Mutating a nanobody against a Noviherbaspirillum Hpt domain

The starting design was a 115-residue nanobody (VHH) set against a largely helical face of its target, an Hpt domain-containing protein from Noviherbaspirillum. All structures and binding outcomes here were predicted by computation, and none was measured in an assay.

Target: MTPPPVYRCCQPGLLFDAVDRDAVIFLDLAQVFHQETIARFDDIVRASAAGAFADMGYEAHSLKGTVGAVGATGLVQLLRDIETAGLEQRRPCTAEQLAQLQQQLQAARDDMAAFVATLQQPD

Starting design: QVQLVESGGGLVQAGGSLRLSCAASGFTDDVYLMAWYRQAPGKEREWVAAILPGFDTIKYADSVKGRFTISRDNAKNTVYLQMNSLKPEDTAVYYCYVYTDSNYWGQGTQVTVSA

Here is the predicted structure of the unmutated complex.
């Protein structure tokens, strides 16, 4: 009675395998993932708007590490581009980049939540 | 491209120590997961320890907690597994695993712990 989830943006099973398929550990990491993808997105937006391009790049670098651990390859590339814009080019994010980042981060959070639901389903 | 070379395996008496190294070459800038796995004869490959840089955390299997330590040296692009208080049940081929944008496995190094 369990329809298989369809993951659109990331591979939650990659992180699950990395912690020995321990559901308790994974649930803790999924909560961190949720919080960090919201908080660091907000920090990127603020740094971009303030012209704080080094901070923007450092935040993008950190977020890239978080989403990379769940195999979100499209997000990794987008954040790599934002990191380069901040650290090397001293340029803000474009409105299109921020919209894509927000949309893809939400999709990754949805993927993680769907995976968490499979771990909490009763028999 | 990316290559992982394990070293440090060998034969050791119970209670002894070994340090495994996993030298990585051809690495991209971003390493998202680093882990050690092991496989004993006739058993499935099992996870031992992992470093999760994007979550600022390190995790261990219960069977090795307190005895093994995973670490990395970013300057040398090397992952280590310090194994102390070794037991015969730790006998296995140990594999280094790294995830960047692809899965990379080392060829393995044999650890044999005699009574």
């Amino acid at each position: 009675m369990t329809p298989p989830p369809v993951y659109r943006c990331c591979q939650p099973g990659l992180l699950f395998d990395a912690v020995d398929r321990d559901a308790v550990i994974f649930l803790d990491l999924a909560q961190v993932f949720h919080q960090e993808t919201i908080a660091r997105f907000d920090d990127i937006v603020r740094a971009s708007a303030a012209g704080a391009f080094a901070d923007m790049g450092y935040e993008a670098h950190s977020l890239k590490g978080t989403v990379g651990a769940v195999g979100a390859t499209g997000l990794v590339q987008l954040l790599r581009d934002i990191e380069t814009a901040g650290l090397e080019q001293r340029r803000p994010c474009t409105a299109e980049q921020l919209a894509q980042l927000q949309q893809q981060l939400q999709a990754a959070r949805d993927d993680m939540a769907a995976f968490v639901a499979t771990l909490q389903q009763p028999d | 491209q990316v290559q992982l070379v394990e070293s440090g395996g060998g034969l050791v008496q119970a209670g002894g120590s070994l340090r495994l190294s996993c030298a990585a070459s051809g690495f991209t800038d971003d390493v998202y997961l680093m882990a050690w796995y092991r496989q004993a004869p006739g058993k499935e490959r099992e996870w031992v320890a992992a470093i999760l840089p994007g979550f600022d955390t390190i995790k261990y299997a219960d069977s090795v907690k307190g005895r093994f330590t995973i670490s990395r040296d970013n300057a040398k692009n090397t992952v280590y597994l310090q194994m102390n208080s070794l037991k015969p049940e730790d006998t296995a081929v140990y594999y280094c695993y790294v995830y960047t944008d692809s899965n990379y496995w080392g060829q393995g190094t044999q650890v044999t712990v005699s009574a």

Residues are numbered sequentially along each chain, not by an antibody scheme. In CDR2, the binder's F55 sat among target L15, L29, V32, F33, T66 and A69. Nearby, G54 made a backbone hydrogen bond to target T66, L52 touched target L15, and K59 met target I25. In CDR1, D30 formed a salt bridge with target K64, Y32 lay across target K64, G65, G68 and V76, and L33 touched target A18. Framework W47 covered target A18, V19 and D20 and hydrogen-bonded to the A18 backbone, while Y99 in CDR3 rested on target L14 and G71.

Each trial mutated the reference, meaning the best design so far, and was compared with it.

Trial 1. With L33G, predicted recognition of the target continued about unaltered. Glycine gave up the leucine's contact with target A18, and the binder's Y32 and W47 lost some of their hold. However, W47 reached target I25, and L52 and T57 met target L29, which may have compensated. The starting design remained the reference.

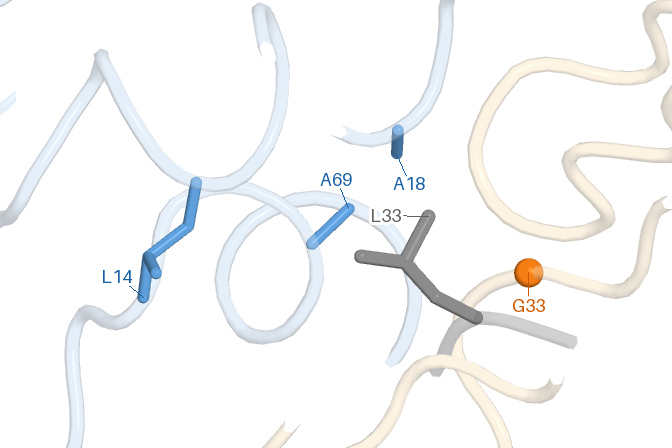
L33G near target L14, A18 and A69, with the old side chain gray, the new one orange and target residues blue. Throughout, dashed lines are the polar contacts of just the one model drawn; the description keeps to bonds found in a majority of the models.

Trial 2. Swapping in Y32Q/L33V left a far weaker predicted binder. The pair replaced the ring lying over target G65 and G68 and shortened the side chain at target A18. The variant could not be placed reliably on the target, and neither mutation could be blamed alone.

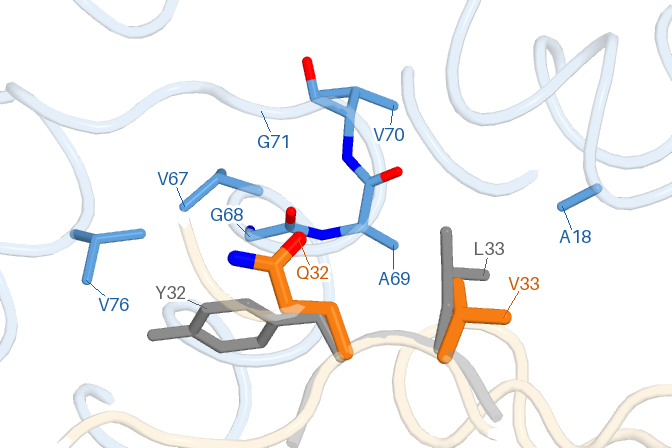
Y32Q/L33V laid onto the earlier design's pose, near target A18, G68, A69 and V76.

Trial 3. Modelled engagement by the N103E variant intensified greatly, and it became the reference. In CDR3, the asparagine had made no lasting contact, whereas glutamate lay against target L14, presumably through the nonpolar stem of its longer side chain. The binder's L33 also gained target A69 and L52 gained target L29, although W47 no longer packed against target A18. These small shifts only partly explained so large a gain.

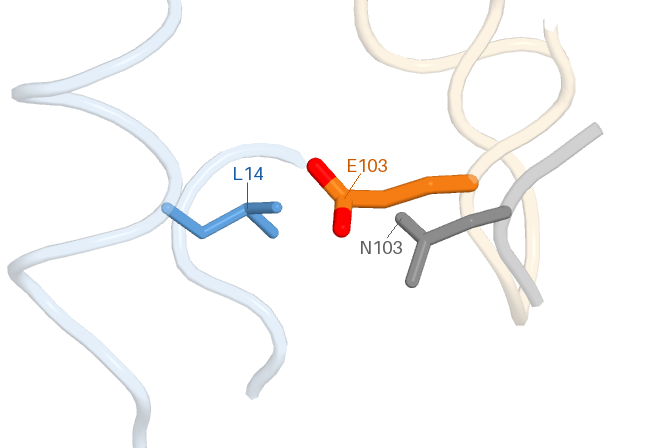
N103E beside target L14.

Trial 4. D29E lowered predicted affinity. In the reference, this CDR1 aspartate formed a salt bridge with target R80, which glutamate only grazed. The binder's E103 also left target L14. Since the charge was unchanged, the extra methylene probably put the carboxylate out of position.

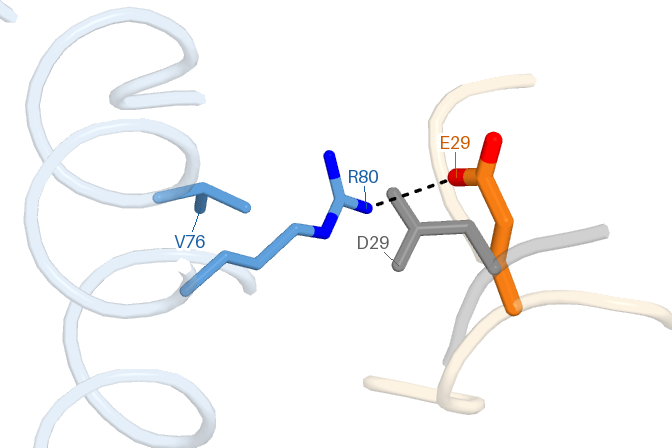
D29E near target V76 and R80.

Trial 5. With Y32N, predicted recognition deteriorated sharply. Tyrosine had spanned target K64, G65, G68, A69 and V76, but asparagine kept only G68 and A69. New polar contacts to the target, including a salt bridge from binder K59 to target D28, did not make up the loss. Glycines leave a flat patch on a helix, and a broad ring probably covered it better than a small amide.

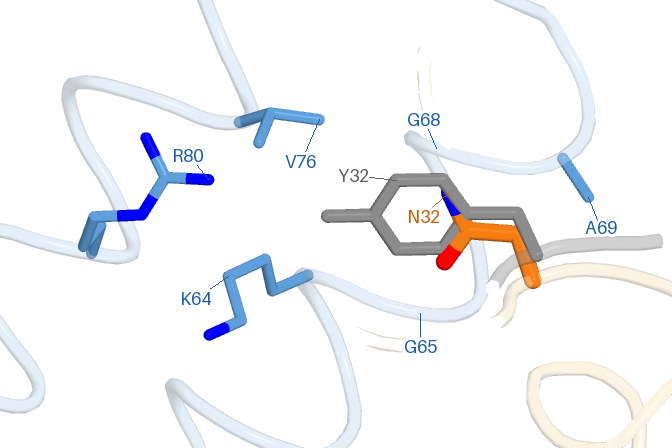
Y32N against target K64, G65, G68, A69, V76 and R80.

Trial 6. Swapping in L52Y produced a much weaker binder in the prediction. Tyrosine kept the contact with target L29 and added target V19, but CDR1 lost its salt bridge to target R80 and its contacts with target V76 and, through L33, A69. The larger ring may have levered the binder out of its seat.

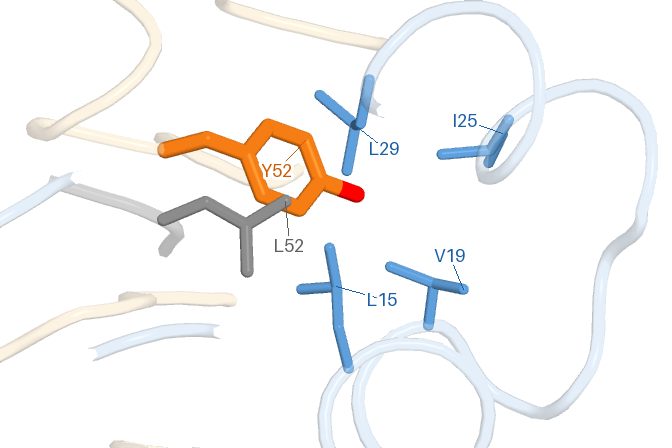
L52Y among target L15, V19, I25 and L29.

Trial 7. Computed engagement by the D29T/K59N variant waned greatly. Neutral threonine could not form the salt bridge with target R80. Asparagine only brushed target V19 and I25, whereas the long lysine had lain against I25. Either loss could have mattered, and the trial did not separate them.

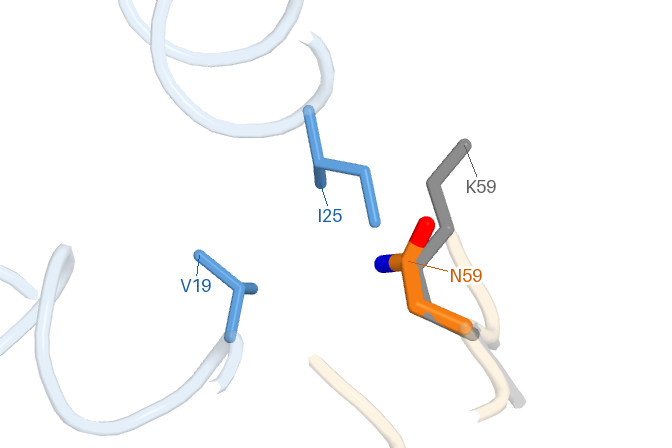
K59N near target V19 and I25.

Trial 8. F55W lowered predicted affinity steeply. Tryptophan kept all the phenylalanine's partners and added target V70 and a hydrogen bond to the target's T66 backbone. Elsewhere, the binder's L33 lost target A69, Y99 lost target G71, and W47 lost its hydrogen bond. The pocket perhaps took the larger ring only by displacing the rest of the binder.

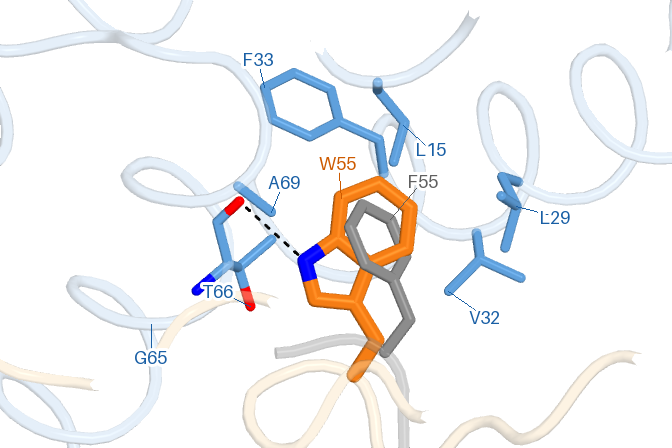
F55W among target L15, L29, V32, F33, T66 and A69.

Trial 9. With G54K/Y99M, predicted recognition deteriorated greatly, and no dependable binding pose emerged. Lysine added bulk where the binder's backbone had bonded to target T66, and methionine replaced the ring on target L14 and G71. Crowding and lost packing were both plausible causes.

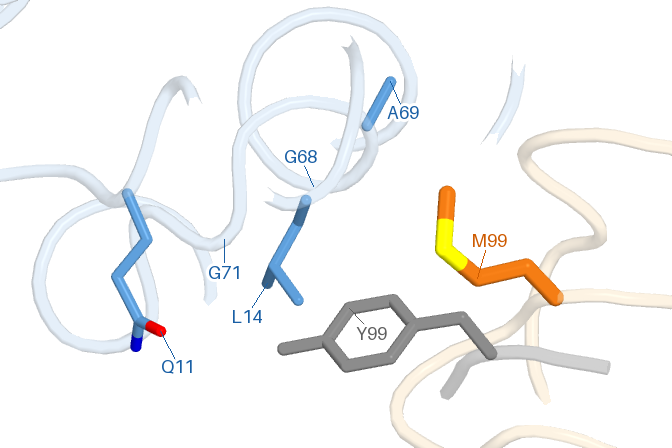
Y99M near target Q11, L14, G68, A69 and G71.

Trial 10. Swapping in F55L left a weaker predicted binder. Leucine retained most of the pocket but lost target T66, while the binder's L33 and E103 slipped off target A69 and L14. Being hydrophobic was apparently not enough, as leucine probably filled the space less completely than a flat ring.

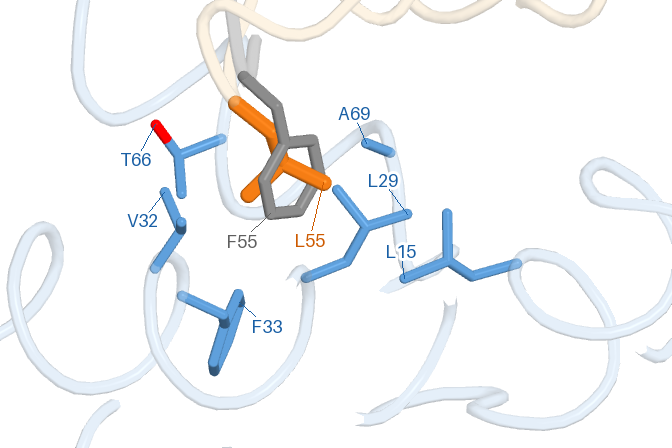
F55L among target L15, L29, V32, F33, T66 and A69.

Trial 11. Modelled engagement by the Y32G/G54E variant waned sharply, and its placement on the target was uncertain. The pair removed the ring over target G65 and G68 and put a charge beside target T66. Given trial 5, losing the tyrosine might have sufficed, so the effect of G54E remained unknown.

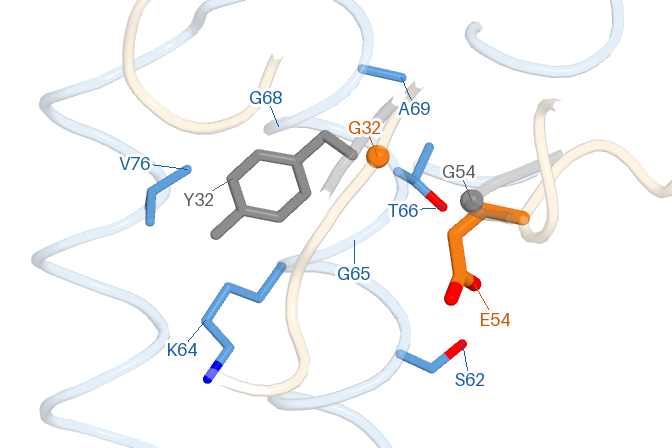
Y32G/G54E near target K64, G65, T66, G68 and V76.

Trial 12. L33I raised predicted affinity and was carried forward alongside N103E. Isoleucine touched target L14, A18 and A69, just as leucine had in the reference, while the binder's L52 and E103 lost target L29 and L14. The contacts therefore did not explain the gain. Branching nearer the backbone may have given a snugger fit.

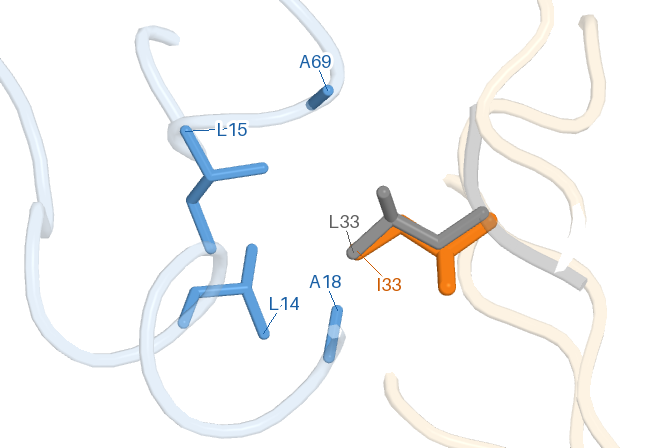
L33I among target L14, L15, A18 and A69.

Trial 13. With F55I, predicted recognition deteriorated severely. Of the whole pocket, isoleucine reached only target L29, and the binder's L52 lost target L15. Although an isomer of leucine, it fared worse against its reference, probably because its early branch kept it from reaching in.

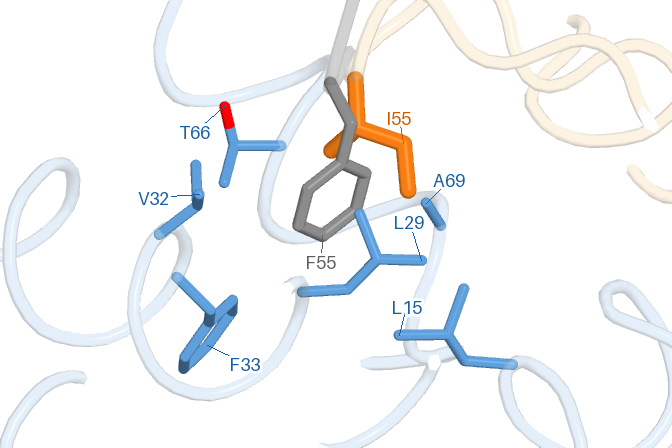
F55I beside target L15, L29, V32, F33, T66 and A69.

Trial 14. Swapping in Y97G gave a far weaker predicted binder. This CDR3 tyrosine had only skimmed target L14, yet without it the binder's I33 lost target L14 and Y99 lost target G71. The ring probably supported those neighbours, a role that its own slight contact concealed.

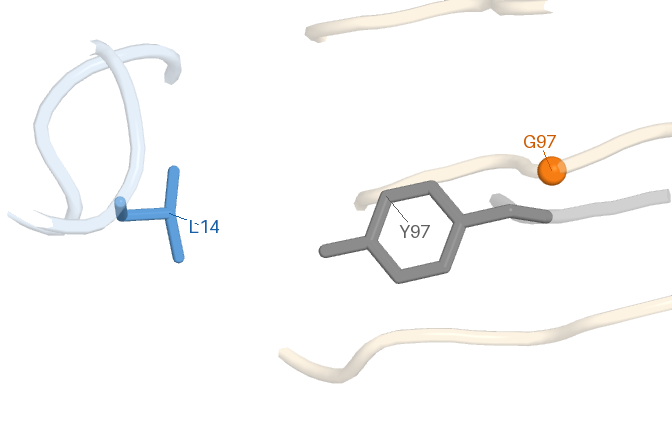
Y97G near target L14.

Trial 15. Computed engagement by the L52I/T57L variant intensified, and both mutations joined the reference. Isoleucine kept the contact with target L15, while leucine settled on target L29, which threonine had hardly reached. The binder's K59 also gained target V19 and a salt bridge with target D22. Fuller cover of this hydrophobic patch was a plausible cause, though neither mutation was tested alone.

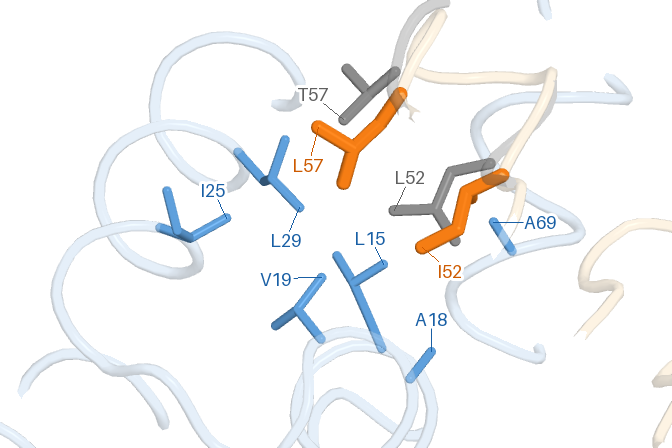
L52I/T57L near target L15, A18, V19, I25, L29 and A69.

Trial 16. Y99W kept predicted affinity about unchanged and was not adopted. Tryptophan held target L14 and G71 and added a hydrogen bond to the target's G68 backbone. The binder's F55 gained target V70, but E103 left target L14. This site seemed to accept either ring.

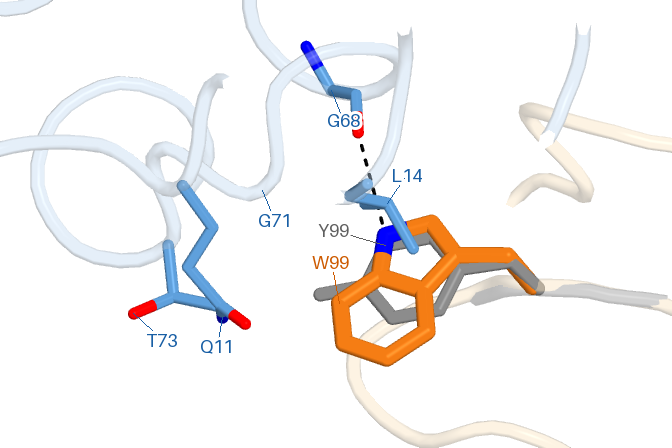
Y99W near target Q11, L14, G68, G71 and T73.

The best design overall was that of trial 15, carrying L33I/L52I/T57L/N103E. It was predicted to bind far better than the start, with a confidently modelled interface.

Final design: QVQLVESGGGLVQAGGSLRLSCAASGFTDDVYIMAWYRQAPGKEREWVAAIIPGFDLIKYADSVKGRFTISRDNAKNTVYLQMNSLKPEDTAVYYCYVYTDSEYWGQGTQVTVSA

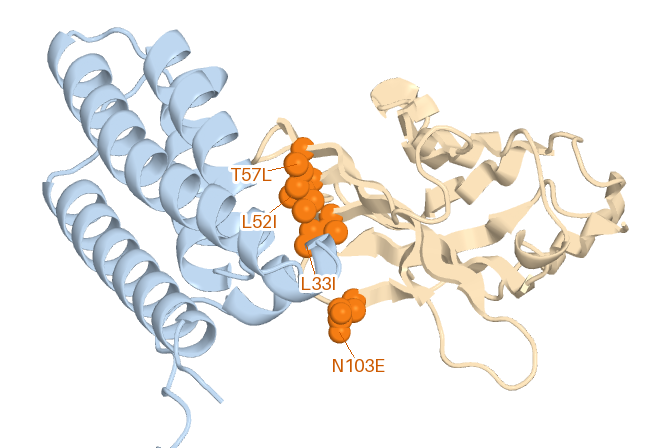
The final complex, with the target pale blue, the binder pale orange and side chains that differ from the start as orange spheres.

The predictions favored a binder anchored by two rings: phenylalanine at 55, in the pocket around target L29, V32 and F33, and tyrosine at 32, over target G65 and G68. Around these, they favored isoleucine at 33 by target A18, and isoleucine at 52 together with leucine at 57 on target L15 and L29. Near target L14, they favored glutamate at 103 and a supporting tyrosine at 97, with either tyrosine or tryptophan at 99.

Among charged residues, aspartate at binder position 29 was preferred to glutamate near target R80. The best design also kept D30 and K59, paired with target K64 and D22, along with G54 and W47, though none of these was mutated alone.

The predictions disfavored a larger ring or an aliphatic side chain at 55, tyrosine at 52, and smaller residues at 32 or 97. Extra contacts at one position were no guarantee of a gain when the rest of the interface loosened.